Minibinder edits against a bacterial DUF3368 domain-containing protein

The target was a bacterial DUF3368 domain-containing protein.

Target sequence: MTVVSDTSVLLNLCLIGQQEILRVFFKQVWVPAEVKLEFENLVRTDLRFKSVAWPQWAEVHQPKNPKLPSLDSWHLGPGEIHALALALEHRSTILIDEKLGRRAARLLGLQPLGVVGLLVEARTRKMIPELRPLFARLKQEAGFWVSEDVEWRAFQEVGEA

Starting binder sequence: SEELKDDVRLRLLFVAIFSNAEPDPDEQKVKQSLLNFFERYFGELSKEDQKDILDWMEELKEKFKDNPKVSEAIKQVIEKYRSQ

Computed backbone of the complex, before any changes:
Amino acid sequence: MTVVSDTSVLLNLCLIGQQEILRVFFKQVWVPAEVKLEFENLVRTDLRFKSVAWPQWAEVHQPKNPKLPSLDSWHLGPGEIHALALALEHRSTILIDEKLGRRAARLLGLQPLGVVGLLVEARTRKMIPELRPLFARLKQEAGFWVSEDVEWRAFQEVGEA
Amino acid sequence: SEELKDDVRLRLLFVAIFSNAEPDPDEQKVKQSLLNFFERYFGELSKEDQKDILDWMEELKEKFKDNPKVSEAIKQVIEKYRSQ
């Protein structure tokens, strides 16, 4: 199964050293060129991500039509629009965390999938030993926000309460 | 809620993904894994959300049509809940 990623999910997984779970879950991970450019710019300009490298197995694929007129008023970033367009063309799951972007994916009939859901599955399959330290790193190092309720449900699901 | 539907779909998707990756999947084990997640959350879903999940599972079945052990397990779960 091929999946399309936006910037934040891929970048945050790379930051906490867990990007390889995507290779176990998915046959291919595709990103549009706009997402790769955004990733590389953040690595150069944002001190949080200066040690992060592009995962060489991520493939750059362009949407044939990078426009989604039904979403013009939604104020989505160009990386998100290109990722949504690419995912729609291939009817793929999309890796996306931003609330508005996730809502846009659902409107288009796409399955959104975030960092929390990916890590919970990896923990359930014992690919990672503990969820708590990774959540702490996301919050402290990336400024990743997760509601206390979502975090609590994640810990209950994997038995780390 | 949309978040609960996303969570249910995510878990069902991963059961299918990992079952499809197994060299020799057991259809009844796949079916039971799907039932465990679906039944755990089924009562928390509205009637409309239950229908949405079942409709989405038809698409999931088609995505895995080349693996009969996975696709047949999905089909049997759909049939169980549509007959209610």
């Amino acid at each position: 199964m091929t999946v399309v990623s936006d910037t934040s999910v891929l970048l945050n997984l790379c930051l906490i050293g867990q990007q390889e779970i995507l290779r176990v879950f998915f046959k291919q991970v595709w990103v549009p060129a706009e997402v790769k450019l955004e990733f590389e710019n953040l690595v150069r300009t944002d001190l949080r991500f200066k040690s992060v490298a592009w995962p060489q197995w991520a493939e750059v694929h362009q949407p044939k039509n990078p426009k989604l007129p039904s979403l013009d008023s939604w104020h989505l970033g160009p990386g998100e629009i290109h990722a949504l367009a690419l995912a729609l063309e291939h009817r793929s799951t999309i890796l996306i965390d931003e609330k508005l972007g996730r809502r846009a994916a659902r409107l288009l009939g796409l399955q959104p999938l975030g960092v929390v859901g990916l890590l919970v599955e990896a923990r359930t399959r014992k690919m990672i030993p503990e969820l708590r330290p990774l959540f702490a790193r996301l919050k402290q190092e990336a400024g990743f926000w997760v509601s206390e309720d979502v975090e609590w449900r994640a810990f209950q699901e994997v038995g780390e309460a | 809620s949309e978040e609960l539907k996303d969570d249910v779909r995510l878990r069902l998707l991963f059961v299918a993904i990992f079952s499809n990756a197994e060299p020799d999947p057991d259809e009844q084990k796949v079916k039971q894994s799907l039932l465990n997640f679906f039944e755990r959350y089924f009562g928390e879903l509205s009637k409309e959300d239950q229908k949405d999940i079942l409709d989405w599972m038809e698409e999931l079945k088609e995505k895995f049509k080349d693996n009969p052990k996975v696709s047949e397990a999905i089909k049997q779960v759909i049939e169980k809940y549509r007959s209610q």

All structures and binding effects described here were computed, not measured, and would need confirming by experiment.

Round 1 applied D6A+R9E+L10V to the starting binder, the first working design, and the predicted effect was strongly negative. On the binder's first helix, D6 had formed salt bridges with target R102 and R106, R9 had hydrogen-bonded to target Q111, and L10 had rested against target L113 and G117. The variant could not be placed reliably on the target, and no single edit could be blamed.

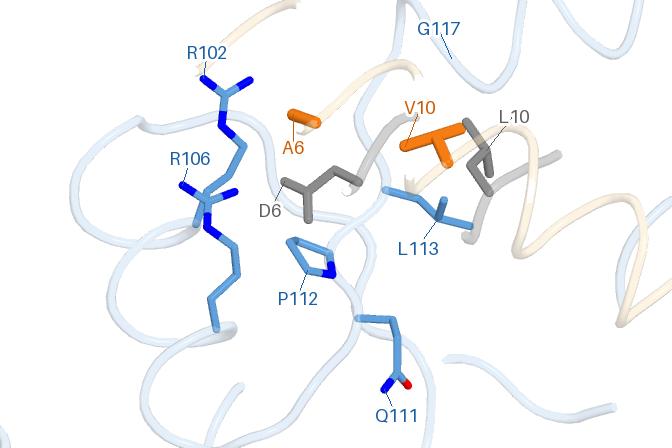
L10V and D6A near target R102, R106 and L113, with old side chains gray, new ones orange and target residues blue. The close-ups each come from a single predicted structure, whose polar contacts are dashed; only those that persist from model to model count as bonds in the text.

Round 2 tried D6Q alone, which was predicted to diminish binding sharply. Glutamine can form hydrogen bonds but lacks the negative charge that had paired D6 with target R102 and R106. No dependable binding arrangement emerged, suggesting that the charge mattered.

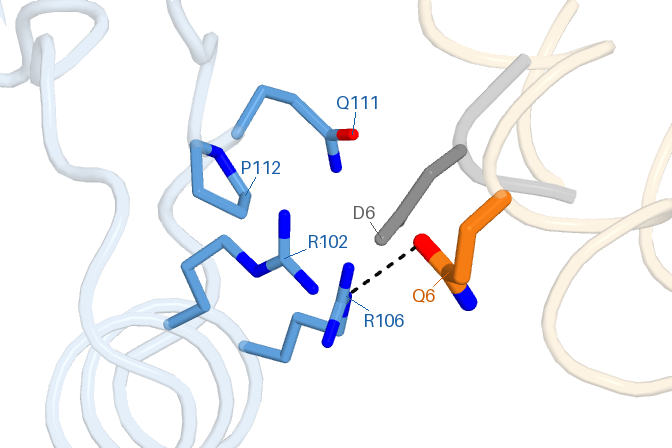
D6Q beside target R102 and R106.

In round 3, F14H was expected to hurt. Binder F14 had lain against target F25, F26, L113 and E121, whereas the histidine variant's placement was uncertain. Histidine keeps a bulky ring while adding polarity, possibly a poor match for this largely hydrophobic patch.

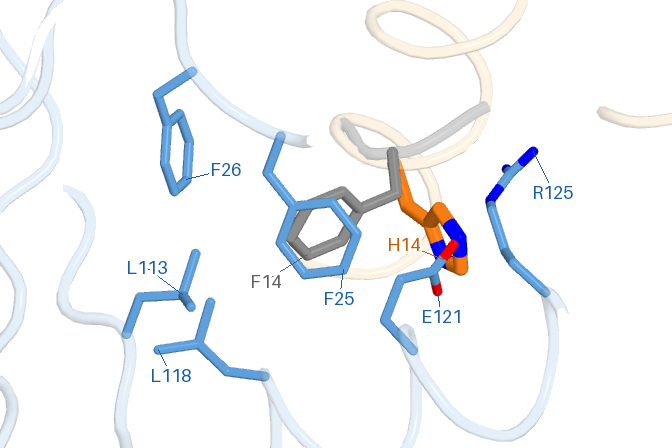
F14H laid onto the earlier design's pose, near target F25, F26, L113 and E121.

With F18S in round 4, the modelled interface deteriorated badly. The ring of binder F18 had leaned on target F25 and R125, and with serine there the binder had no well-defined position. This version of the binder may have depended on nonpolar contact at that site.

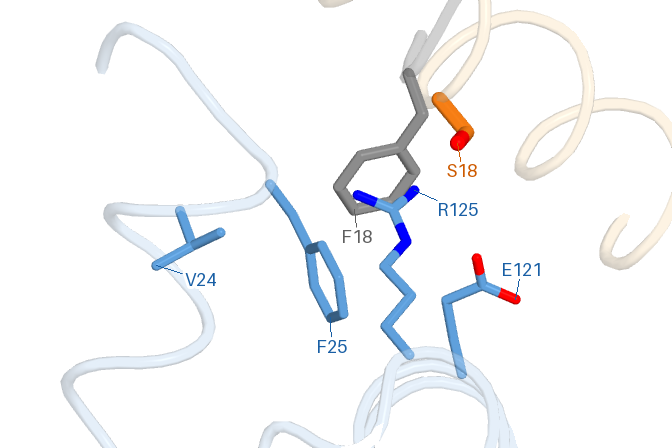
F18S next to target F25 and R125.

Round 5 introduced F14A, which was predicted to boost binding greatly. Where phenylalanine had touched target F25, F26, L113 and E121, alanine touched only E121, and the binder shifted on the target. Binder L13 left target M1, while binder E3 gained a hydrogen bond to target S147 and contact with V150, though it also approached the like-charged D149. A ring at position 14 may have kept the helix from settling, which would also explain why histidine had not helped. F14A was carried into the working design.

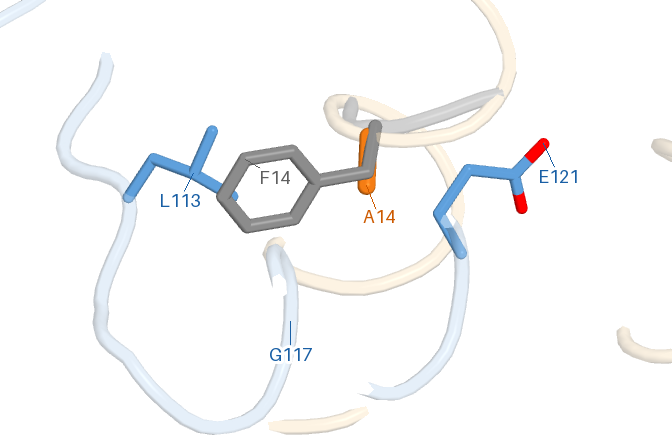
F14A near target L113, G117 and E121, with the old binder laid onto the new pose.

Y41R, in round 6, was predicted to be very harmful. On the binder's second helix, Y41 had been lying against target R153. Arginine kept that contact and added a salt bridge to target E157, but set its positive charge beside R153. Binder E44 gained a salt bridge to R153, while binder E3 and D7 lost theirs. The new pairings apparently did not make up for the repulsion and the first helix's lost anchors.

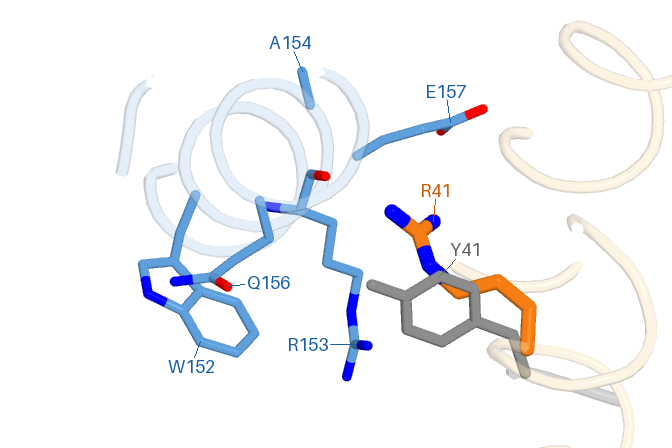
Y41R alongside target R153 and E157.

Round 7 combined L13P+F18L+E22Q, with a strongly negative predicted effect. Binder L13 had contacted target Q111 and L113, F18 had covered target F25, E121 and R125, and loop residue E22 had paired with R125. The new complex was too uncertain to interpret. Proline tends to break helices and glutamine cannot keep a salt bridge, but the effects of the three edits were not separated.

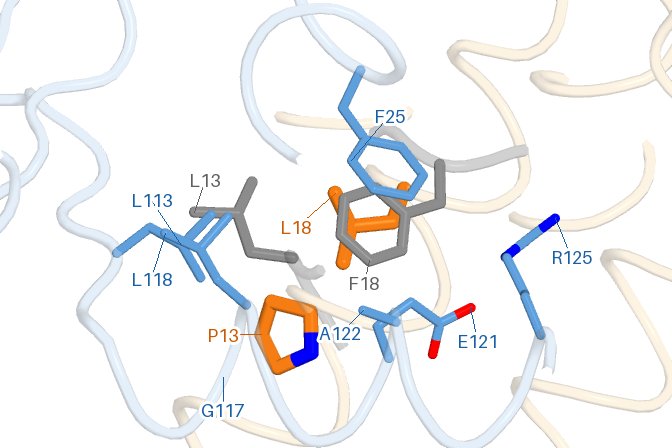
F18L and L13P laid onto the earlier design's pose, near target F25, L113 and R125.

In round 8, R9L+R11P+K63I was expected to hurt severely. Binder R9 had sat against the like-charged target R106, and R11 had touched target V120 and formed salt bridges with E121 and E157. Binder K63 had hydrogen-bonded to target T93 and touched Q111. No reliable placement followed. Trading the R11 salt bridges for a mid-helix proline was a plausible cause, though not one tested alone.

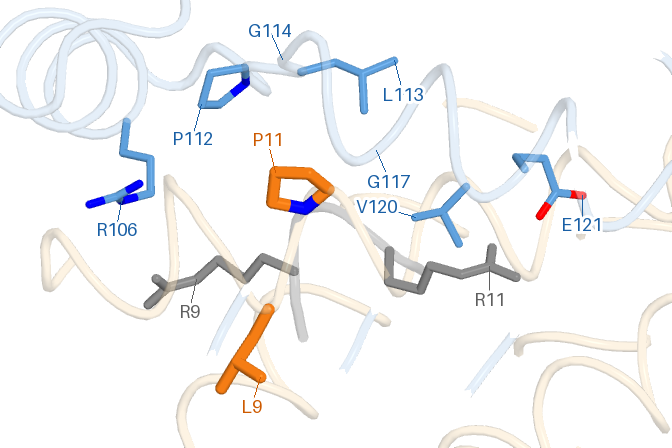
R11P and R9L laid onto the earlier design's pose, near target R106, V120 and E121.

Round 9 tested E2Q, and the modelled interface deteriorated markedly. In the shifted arrangement, neither E2 nor its replacement held a lasting contact with the target, so direct contacts did not explain the result. Elsewhere, binder E3 lost its salt bridge to target R153, and binder D6 and L10 both lost hold of target R102, hinting at an indirect role for the charge.

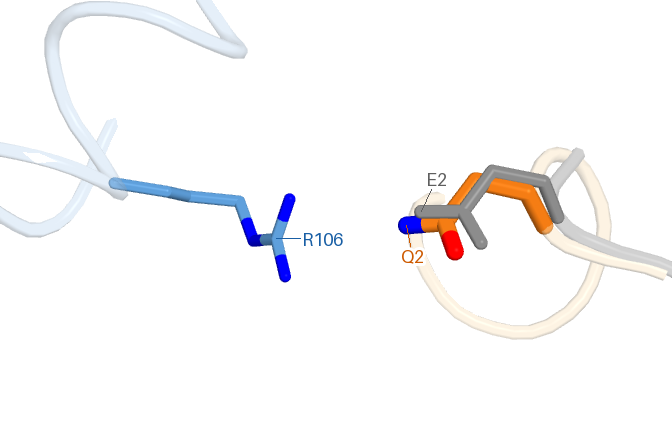
E2Q shown with target R106.

F37K followed in round 10 and was predicted to diminish binding greatly. Binder F37, on the second helix, had rested against target E157. Lysine could in principle pair with that glutamate, but the variant had no trustworthy binding position. The site may need a hydrophobic side chain, perhaps partly to support the binder's own fold.

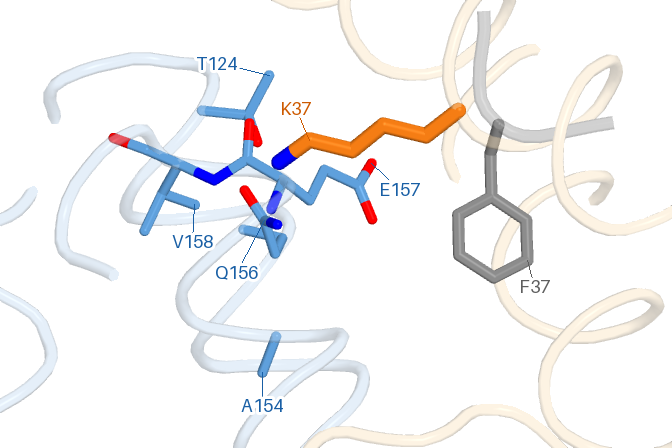
F37K laid onto the earlier design's pose, near target E157 and V158.

For R11Q+A14W+F64M in round 11, the predicted effect was heavily negative. Binder R11 had paired with target E121 and E157, A14 had fitted against E121, and F64 had touched target M1. The variant's contacts could not be established. Lost charge at position 11 and renewed bulk at 14 were both reasonable suspects, and a cost from methionine could not be excluded.

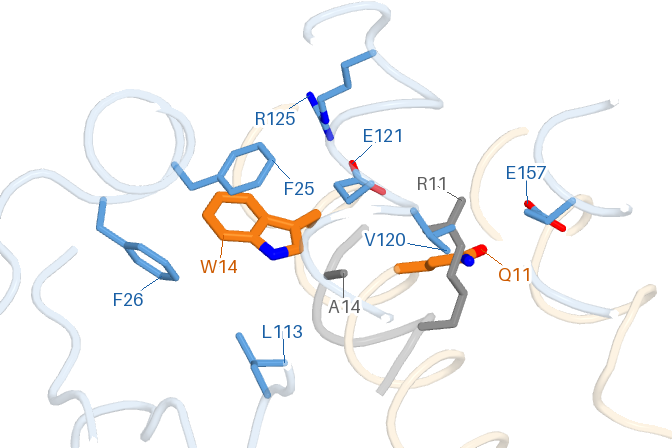
R11Q and A14W among target F25, F26, E121 and E157.

Round 12 brought L10Y+A14G+E22D, which was predicted to be very harmful. Tyrosine lay against target R102 as leucine had. Glycine only grazed target L113 and E121, giving up alanine's firmer contact with E121, and the shorter aspartate did not keep the salt bridge from binder E22 to target R125. Either loss could have contributed, as could glycine's tendency to loosen a helix.

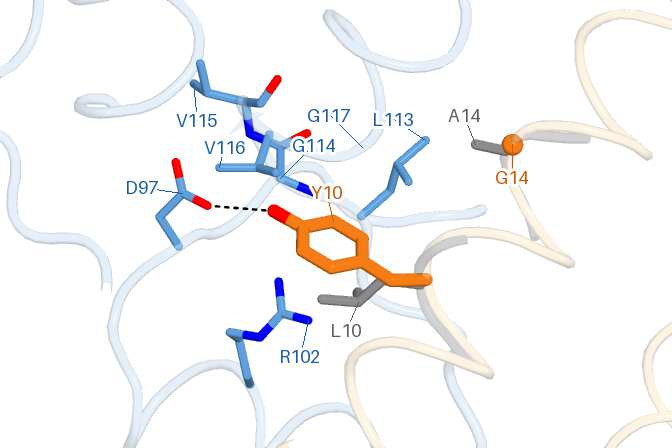
L10Y and A14G near target R102, L113 and G117.

In round 13, D6T was expected to hurt a great deal. Binder D6 had still been bridging target R102 and R106, and the threonine variant could not be positioned with confidence. Together with D6Q, this suggested that a neutral polar group was no substitute for the carboxylate.

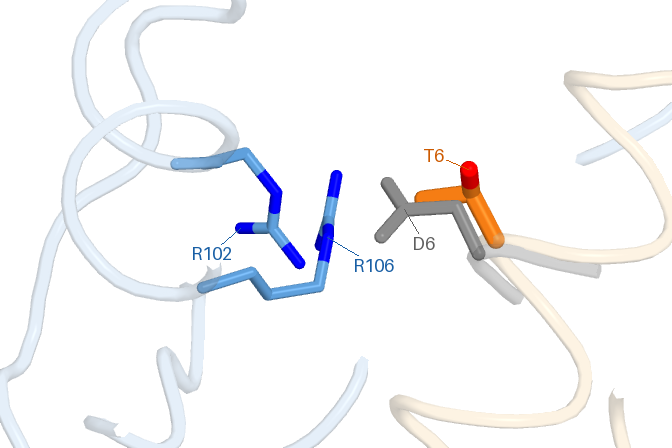
D6T facing target R102 and R106.

With L10D in round 14, the modelled interface improved substantially. Leucine had simply rested against target R102. Aspartate formed a salt bridge with it, touched target L113 and hydrogen-bonded to the backbone of target G114. Binder F18 also picked up contact with target A122. A short acidic side chain probably suited the site because it could satisfy both the arginine's charge and a backbone amide, neither of which leucine can do. L10D joined F14A in the working design.

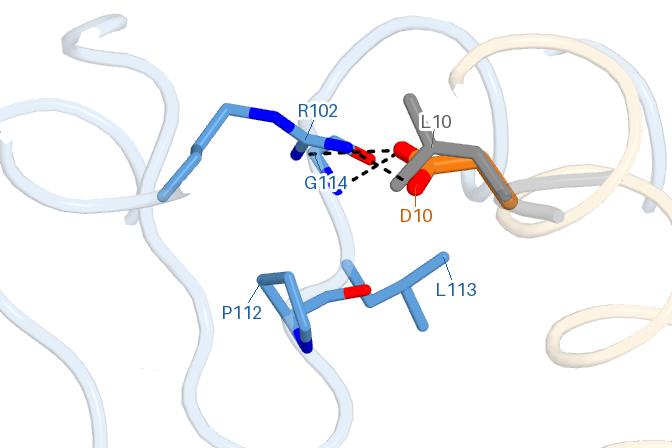
L10D beside target R102, L113 and G114.

Round 15 combined F18A+F37I+W56Y and was predicted to be helpful. Binder A18 kept contact with target F25, E121 and R125 but gave up I21, L118 and A122. Binder I37 only brushed target E157, where F37 had pressed on both R153 and E157. On the third helix, Y56 settled against target R106 and Q111, whereas tryptophan had scarcely reached Q111.

Elsewhere, binder I17 gained contact with target F25, binder R40 touched target E157 and binder Y41 hydrogen-bonded to it, while binder D6 lost its salt bridge to target R106. Smaller side chains may have let their neighbours approach more closely, but no one edit could take the credit. All three entered the working design.

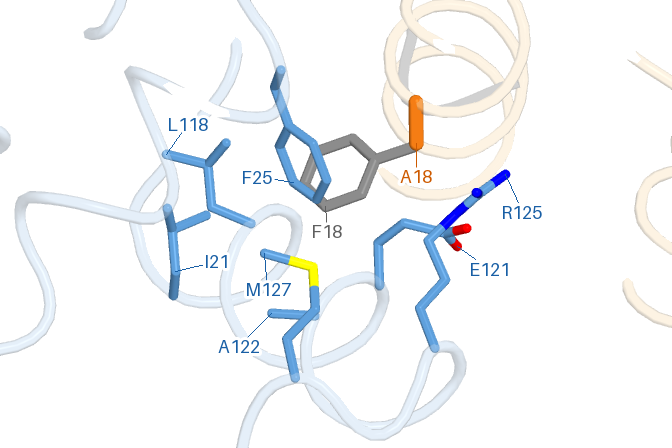
F18A near target F25, E121 and R125.

D6E, in round 16, was predicted to be harmless, with no clear benefit. Glutamate made the same salt bridge to target R102 as aspartate, consistent with charge mattering more than length here. The working design kept D6.

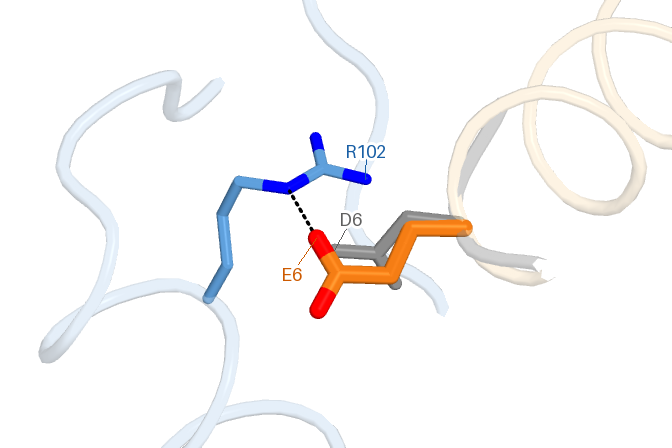
D6E next to target R102.

Round 17 tried A18G, and the predicted effect was about neutral. Alanine's contacts with target F25, E121 and R125 gave way to a hydrogen bond from the glycine backbone to R125, which may have compensated. The contrast with F18S suggested that the needs of this position depended on the surrounding edits and on how the binder sat. A18 was retained.

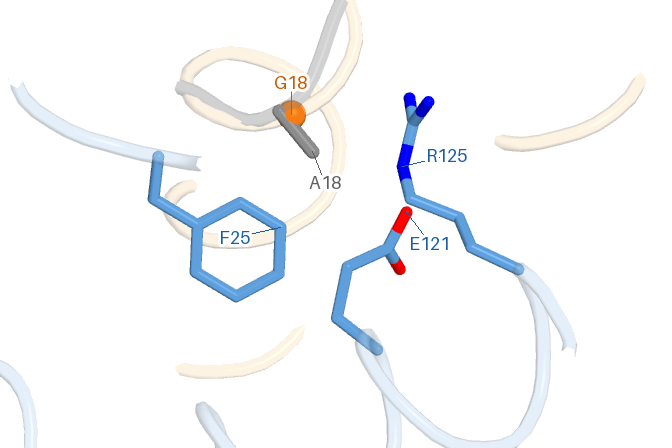
A18G with target F25, E121 and R125.

The best design overall carried L10D+A14 in place of F14, together with F18A+F37I+W56Y, and was predicted to bind far better than the start, with a confidently modelled interface.

Final binder sequence: SEELKDDVRDRLLAVAIASNAEPDPDEQKVKQSLLNIFERYFGELSKEDQKDILDYMEELKEKFKDNPKVSEAIKQVIEKYRSQ

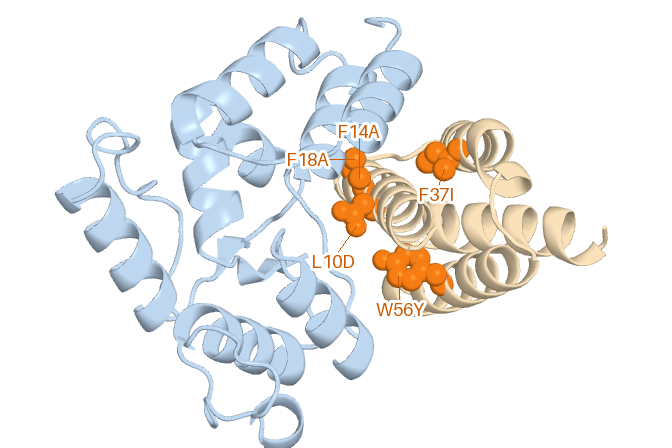
The whole final complex, with the target pale blue, the binder pale orange and side chains that differ from the start as orange spheres.

The predictions favored a binder whose first helix presented acidic side chains to the target's arginines: aspartate or glutamate at 6 for R102, aspartate at 10 for R102 and the G114 backbone, and E3 and D7 for R153. Binder R11 and E22 added salt bridges to target E157 and R125. Along the target's hydrophobic patch of F25, F26 and L113, the favored design used binder L13 and I17 for packing, with a small alanine at 14 and, once the other edits were present, alanine or glycine at 18. From the other helices, binder Y41 met target R153 and E157, while Y56, E59 and K63 gathered around target Q111.

The predictions disfavored removing the charge at binder position 2 or 6, a ring at 14, a positive charge at 37 or 41, and serine at 18 while F14 remained. Prolines in the first helix were also suspect, although they appeared only alongside other edits.